# Antibody contacts around the methionine loop of a SirA-like protein

A methionine in a surface loop marks this site on the SirA-like protein from Eubacteriales. In the starting antibody Fv, side chains from both variable domains gather around it, while others reach the neighboring loops and helices. The structures and binding outcomes here all come from a structure prediction model, and none is measured.

Target sequence: MYELDCLGDMCPIPIMKLKQCKQIKEKGGQLKLVTDHSCVVESISDYCRKQKLQIHVVEPMNGIWELYIEN

Starting design: VH: EVQLVQSGAEVKKPGSSVKVSCKASGYTFTSYHMHWVRQAPGQGLEWIGEIYTGKGKANYNQKFKDRATLTVDKSTSTAYMELSSLRSEDTAVYYCARWYYDDDTDELTAIWGQGTLVTVSS VL: DIQMTQSPSSVSASVGDRVTITCKASQGDPYLTAWYQQKPGKSPKLLIYAIDGLASGVPSRFSDSGSGTDFTLTISSLQPEDFATYFCQQWGKYSLTFGGGTKVEIK

Structure prediction before any mutation:
Amino acid sequence: MYELDCLGDMCPIPIMKLKQCKQIKEKGGQLKLVTDHSCVVESISDYCRKQKLQIHVVEPMNGIWELYIEN
Amino acid sequence: EVQLVQSGAEVKKPGSSVKVSCKASGYTFTSYHMHWVRQAPGQGLEWIGEIYTGKGKANYNQKFKDRATLTVDKSTSTAYMELSSLRSEDTAVYYCARWYYDDDTDELTAIWGQGTLVTVSS
Amino acid sequence: DIQMTQSPSSVSASVGDRVTITCKASQGDPYLTAWYQQKPGKSPKLLIYAIDGLASGVPSRFSDSGSGTDFTLTISSLQPEDFATYFCQQWGKYSLTFGGGTKVEIK
Repeated sequence: MYELDCLGDMCPIPIMKLKQCKQIKEKGGQLKLVTDHSCVVESISDYCRKQKLQIHVVEPMNGIWELYIEN
Repeated sequence: EVQLVQSGAEVKKPGSSVKVSCKASGYTFTSYHMHWVRQAPGQGLEWIGEIYTGKGKANYNQKFKDRATLTVDKSTSTAYMELSSLRSEDTAVYYCARWYYDDDTDELTAIWGQGTLVTVSS
Repeated sequence: DIQMTQSPSSVSASVGDRVTITCKASQGDPYLTAWYQQKPGKSPKLLIYAIDGLASGVPSRFSDSGSGTDFTLTISSLQPEDFATYFCQQWGKYSLTFGGGTKVEIK
């Protein structure tokens, strides 16, 4: 699974990177996004809802989120 | 309407500290990072740091790490920036700012406070 | 840390002129950039980001471009309200870096 490493990226950056990702443009495409900025979780979740992308959010360590996104 | 309203201008002596406040309204305060940026007279912008308002965890520009302290009061939706051991070169306008991506309009939004002038003089 | 060099430091121009402002970064990604306008006594205002991402209400005479570590803001036909100071900015990991600014003045 493709991993988009967004550790250290501030709020606007991960959503902009996700929108450029070809890995989720096709049906059945998948990626994992990693962030340590909680505002990213909210913005990516809202984007996925609008784009009808499936999203599963896990916090494996305190303040680290993994977002599993599937088309 | 999203607003960031900062405390008033301050005049400080060298060696003292200043604490600038930034009261947020119109959005969920604890869901976003607050940034602090300063601008010396006639100069460019300089990032001081950011704070995650939900947990109070801050990241600092290395230049300010030993003198700046970012805090929040969630009950009043207010962020604070404290700068200690003030020098004349700390004379600047201090801004709080927030960036977020608005997924309804597909646009990046930047909201800045009005700025707080801190003057450090003998 | 990302180091930013913005040029020129000032420009004297007339209404209708094309104005070009350049930033060079020690490392950079054109999609991690933004440009701000600031008028005296006011907070910075976001103009454009991530190559052709216009902020709300910003006229189309503003455009940006970038290649490698070089980034450019262009005002295609300067208007009276465009006399201001302009800053580039780049997002880094746990950092924001601003250029030194370019003051656009009336000739």

Numbering runs sequentially along each chain, not by an antibody scheme. Binder residues are labeled heavy-chain or light-chain, and unlabeled ones, such as that methionine, M10, belong to the target. Each variant is built on and compared with the incumbent, the best design so far.

## The heavy-chain edge and the M10 pocket

The first variant swaps S to R at heavy-chain position 31 and H to P at position 33, both in CDR-H1. The serine hydrogen-bonds to E42, and the histidine rests against H37. With these swaps, predicted binding goes up, and the variant becomes the incumbent. The arginine forms salt bridges with E42 and D46, the proline sits against C11 and C39, and heavy-chain Y52 picks up H37. A long, positive side chain plausibly suits this acidic helix face, though neither swap is tested alone.

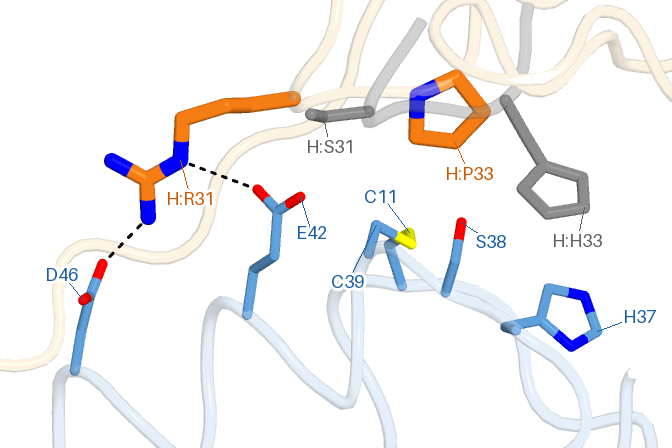
Heavy-chain S to R at 31 and H to P at 33, with old side chains gray, new ones orange, and target residues including C11, C39, E42 and D46 blue. The close-ups each come from a single predicted structure, whose polar contacts are dashed; the description keeps to bonds found in a majority of the models.

In CDR-H2, N to T at heavy-chain position 59 replaces a residue that only grazes H37. The swap leaves predicted binding about as it is, and the incumbent stays. The threonine finds no lasting contact, which suggests that little depends on this side chain.

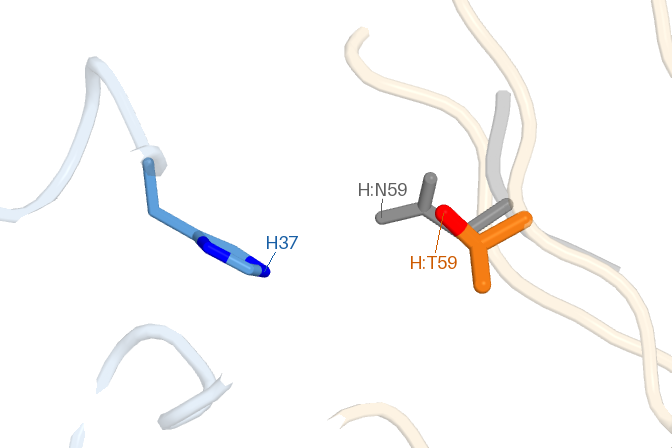
Heavy-chain N to T at 59, beside target H37.

The next variant pairs R to A at heavy-chain position 31 with W to L at light-chain position 91, in CDR-L3. The arginine bridges to E42 and D46, while the tryptophan covers M10, P12 and I13. In this variant the modelled interaction is greatly weakened, and neither swap is kept. The alanine has no steady partner, the leucine misses P12, and heavy-chain H35 and light-chain L96 both lose M10. Lost charge pairing and a looser hydrophobic pocket could each contribute.

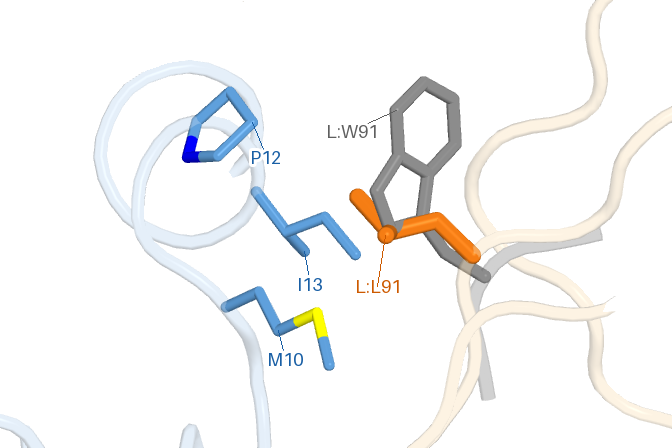
Light-chain W to L at 91, with target M10, P12 and I13.

Y to F at heavy-chain position 52, in CDR-H2, alters a tyrosine that leans on H37 and hydrogen-bonds to it. Predicted binding stays roughly put, so the tyrosine remains. The phenylalanine keeps the ring contact with H37, implying that the hydrogen bond adds little.

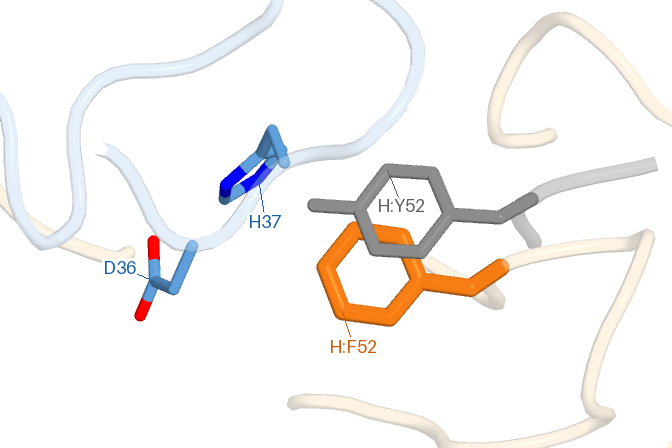
Heavy-chain Y to F at 52, near target D36 and H37.

## The M16 helix and the G8 loop

Y to I at light-chain position 31, in CDR-L1, replaces a residue that touches Q20 and hydrogen-bonds to it. The swap leaves computed binding essentially unchanged and is not carried forward. The isoleucine lies along M16, K17 and Q20, perhaps making up in packing what it loses in hydrogen bonding.

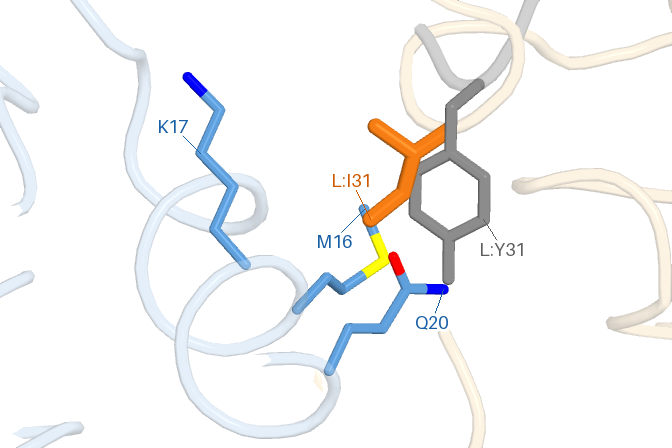
Light-chain Y to I at 31, with target M16, K17 and Q20.

Y to I at heavy-chain position 101, in CDR-H3, comes with K to H at light-chain position 93, in CDR-L3. The tyrosine spans P12, I15, M16 and K19. The lysine hydrogen-bonds to the backbone of D5 and L7, lies over G8 and forms a salt bridge with D9, though it is also near the like-charged K17. The predicted interaction is much weaker in this variant, and the incumbent stands. The isoleucine reaches only I15, the histidine only G8, and heavy-chain D104 loses its salt bridge to K50. Both replacements seem too short for their sites, but their costs cannot be separated.

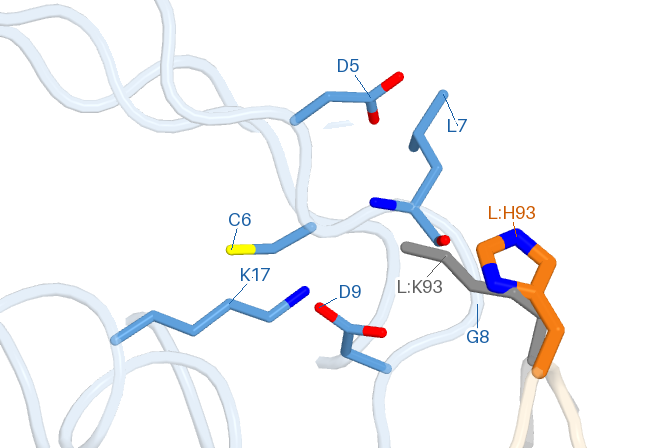
Light-chain K to H at 93, with target D5 through D9 and K17.

## The heavy chain around S38 and C39

P to I at heavy-chain position 33 changes the residue lying against C11 and C39. Predicted binding holds about level, and the proline stays. The isoleucine keeps only C39. Nearby, heavy-chain R31 loses its salt bridge to E42 while heavy-chain Y52 gains a hydrogen bond to it, shifts that may offset each other.

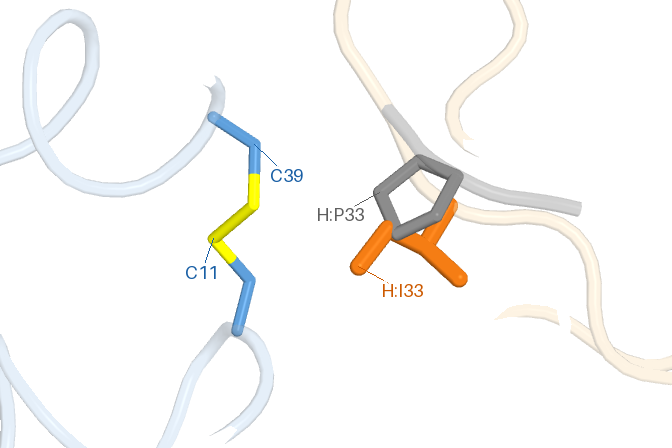
Heavy-chain P to I at 33, beside target C11 and C39.

The same P to I swap is then combined with M to L at heavy-chain position 34, where the methionine has no regular contact with the target. The pair leaves modelled binding much as it is, and neither is adopted. Here the isoleucine touches M10, C11 and C39, while the leucine stays out of the interface. Heavy-chain position 33 appears to accept either nonpolar residue.

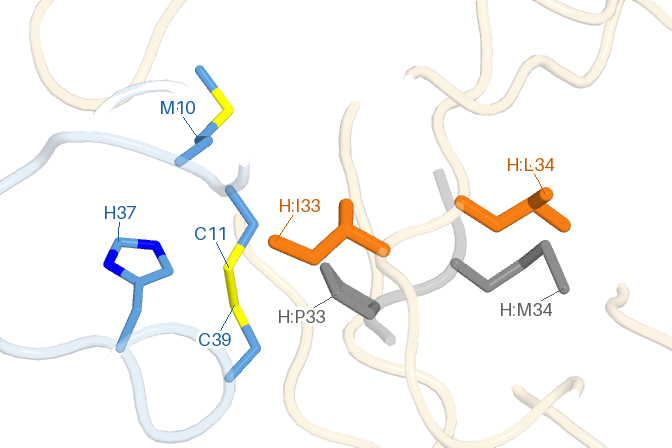
Heavy-chain P to I at 33 and M to L at 34, with target M10, C11, H37 and C39.

K to D at heavy-chain position 55 reverses the charge of a CDR-H2 residue that merely brushes W65. The predicted interaction is strengthened, and this variant takes over as incumbent. The aspartate hydrogen-bonds to S38, at the start of a helix. A short, negative acceptor often suits such a spot, which may explain the gain.

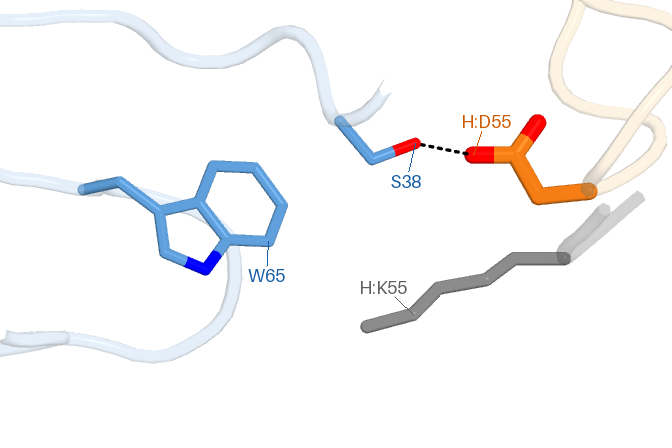
Heavy-chain K to D at 55, with target S38 and W65.

E to N at heavy-chain position 50, also in CDR-H2, shortens and neutralizes a side chain that flanks M10. Computed binding hardly moves, and the glutamate is retained. The asparagine only skims M10, so close contact from this position seems dispensable.

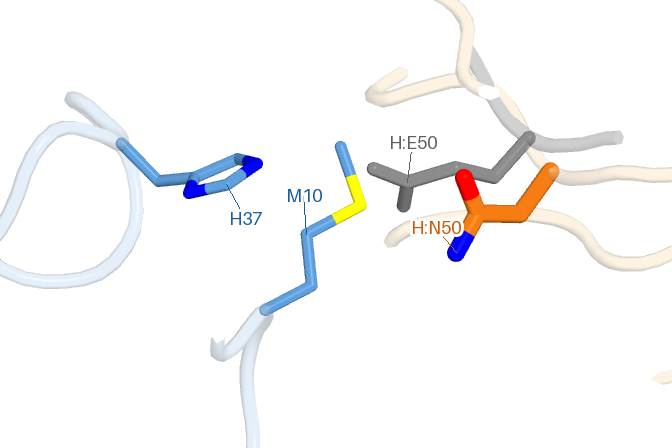
Heavy-chain E to N at 50, near target M10 and H37.

## The light chain along the helix face

A to P at light-chain position 55 changes a CDR-L2 residue with no steady hold on the target. The swap strengthens predicted binding and is carried into the incumbent. The proline makes no lasting contact either, but light-chain Y31 gains I13 and a hydrogen bond to the K17 backbone, and light-chain L32 gains M16. Proline may stiffen its loop and help position its neighbors, although no direct contact explains the result.

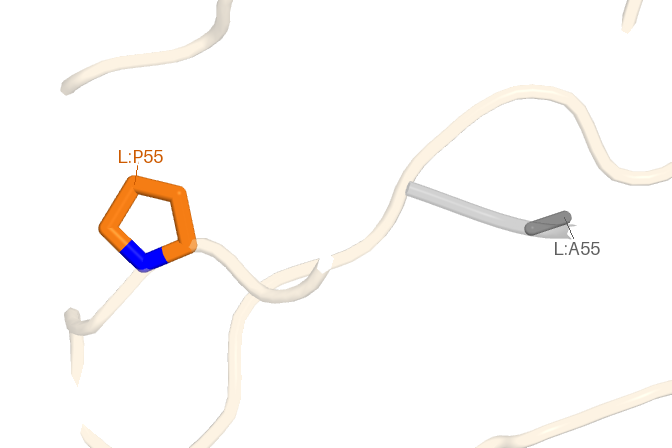
Light-chain A to P at 55, with the old binder laid onto the new pose and no target residue close enough to draw.

Next, D to E at heavy-chain position 103, in CDR-H3, accompanies Y to L at light-chain position 31. The aspartate touches I15 and Y47, pairs with K50 and makes a backbone hydrogen bond to K19. The tyrosine now covers I13, M16 and K17, hydrogen-bonding to the backbone of the latter two. The modelled interaction is weakened, and the variant is set aside. The glutamate keeps Y47 and K50 but loses I15 and K19, and the leucine meets K17 and Q20 without hydrogen bonds. Either swap could loosen the grip on this helix.

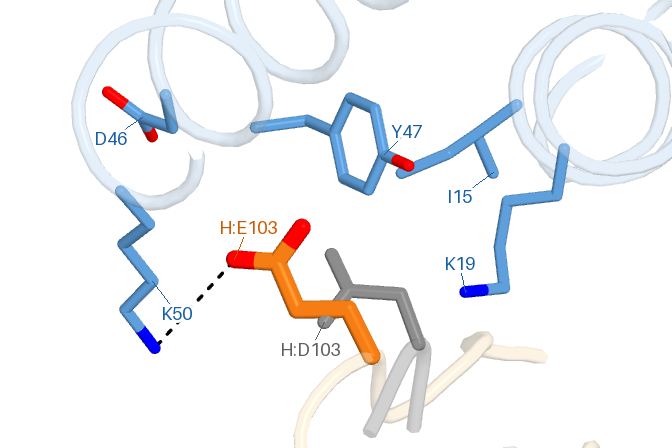
Heavy-chain D to E at 103, with target I15, K19, Y47 and K50.

Another variant combines E to K at heavy-chain position 50 with L to F at light-chain position 32, in CDR-L1. The glutamate borders M10, and the leucine sits against I13 and M16. Predicted binding goes down, leaving the incumbent in place. Both new residues keep those partners, and the lysine adds a hydrogen bond to H37, so the contacts do not account for the drop. Reversed charge or added bulk may be responsible.

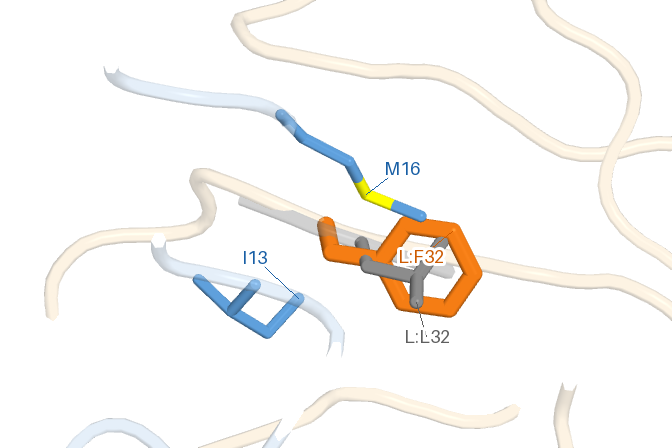
Light-chain L to F at 32, against target I13 and M16.

## The H37 loop and the light-chain rim

Y to L at light-chain position 31 returns alongside Y to W at light-chain position 94, in CDR-L3. The first tyrosine holds I13, M16 and K17, while the second lies against G8, D36 and H37 and hydrogen-bonds to D36 and the G8 backbone. Together the swaps weaken predicted binding, and both are dropped. The leucine scarcely reaches Q20. The tryptophan keeps D36 and the backbone-to-backbone bond with G8 and adds L7, but loses H37 and the other bond to G8. Lost hydrogen bonds at either site are a plausible cause.

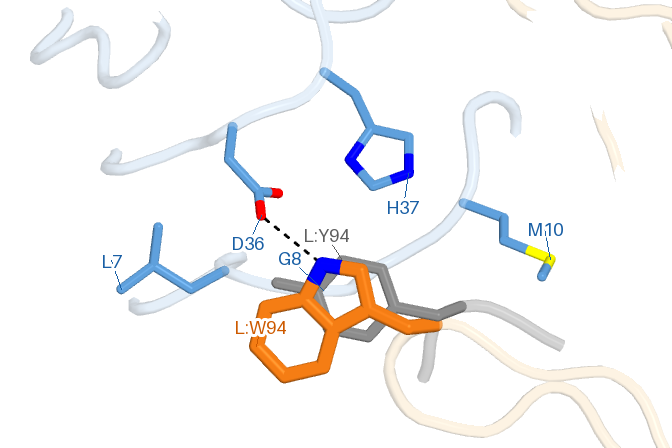
Light-chain Y to W at 94, with target L7, G8, D36 and H37.

Y to I at heavy-chain position 52 removes a ring that now rests on S38 and C39 and hydrogen-bonds to E42. The computed interaction is roughly preserved, and the incumbent is unchanged. The isoleucine settles against H37 and C39. As with phenylalanine, nonpolar packing seems to be enough here.

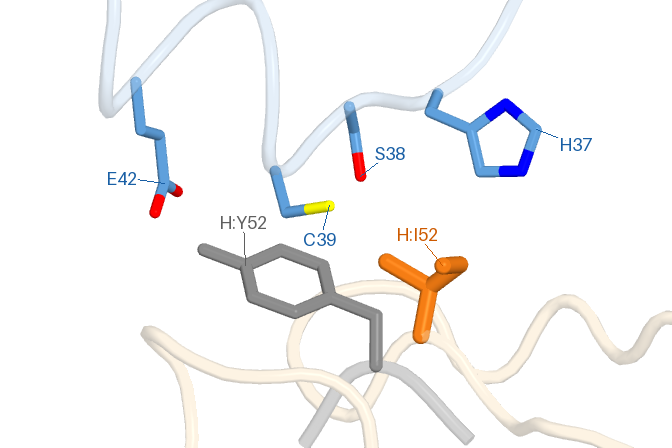
Heavy-chain Y to I at 52, with target H37, S38, C39 and E42.

E to F at heavy-chain position 50 is paired with Y to F at light-chain position 31. The glutamate adjoins M10, and the tyrosine lies over I13, M16 and K17 while bonding to the helix backbone. Predicted binding falls, and neither swap is kept. The heavy-chain phenylalanine still meets M10, and the light-chain one touches M16, K17 and Q20 without the backbone bonds. The missing hydroxyl may matter, as may a bulky ring beside M10.

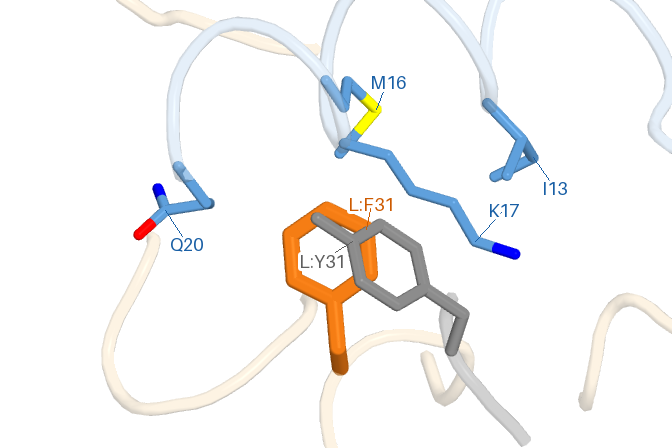
Light-chain Y to F at 31, with target I13, M16, K17 and Q20.

## The interface as a whole

The best design carries heavy-chain S to R at 31, H to P at 33 and K to D at 55, plus light-chain A to P at 55. Its predicted binding is far better than that of the start, and its interface is modelled with confidence.

Best design: VH: EVQLVQSGAEVKKPGSSVKVSCKASGYTFTRYPMHWVRQAPGQGLEWIGEIYTGDGKANYNQKFKDRATLTVDKSTSTAYMELSSLRSEDTAVYYCARWYYDDDTDELTAIWGQGTLVTVSS VL: DIQMTQSPSSVSASVGDRVTITCKASQGDPYLTAWYQQKPGKSPKLLIYAIDGLPSGVPSRFSDSGSGTDFTLTISSLQPEDFATYFCQQWGKYSLTFGGGTKVEIK

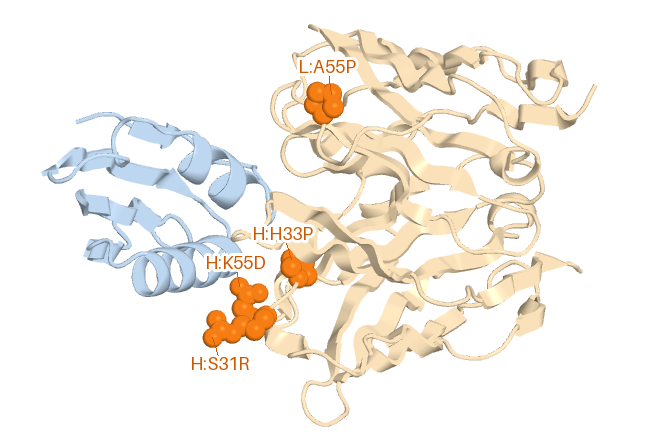
The whole final complex, with the target pale blue, the binder pale orange and side chains that differ from the start as orange spheres.

The predictions favor aromatic cover for the hydrophobic patch from M10 to M16, supplied by light-chain W91 and heavy-chain Y101. They also favor side chains that hydrogen-bond to the target's backbone: light-chain K93 and Y94 at the G8 loop, and light-chain Y31 at the helix. Around this center, charges are matched, with heavy-chain R31 facing E42 and D46, light-chain K93 facing D9, and the CDR-H3 aspartates facing K19 and K50. The clearest single-swap gains are aspartate at heavy-chain 55, beside S38, and proline at light-chain 55, away from the contact surface.

Heavy-chain positions 33, 52 and 59 tolerate the alternatives tried against the incumbent's P, Y and N, and heavy-chain 50 accepts asparagine. Light-chain 31 accepts isoleucine while its tyrosine contacts only Q20, but once that tyrosine bonds to the helix backbone, every variant replacing it is predicted to bind less well.

The predictions most strongly disfavor shrinking a central aromatic while also removing a salt bridge. They also suggest caution with lysine or phenylalanine at heavy-chain 50, glutamate at heavy-chain 103, and larger side chains at light-chain 32 and 94. All these losses come from paired swaps, so each warning applies to the combination more firmly than to either residue.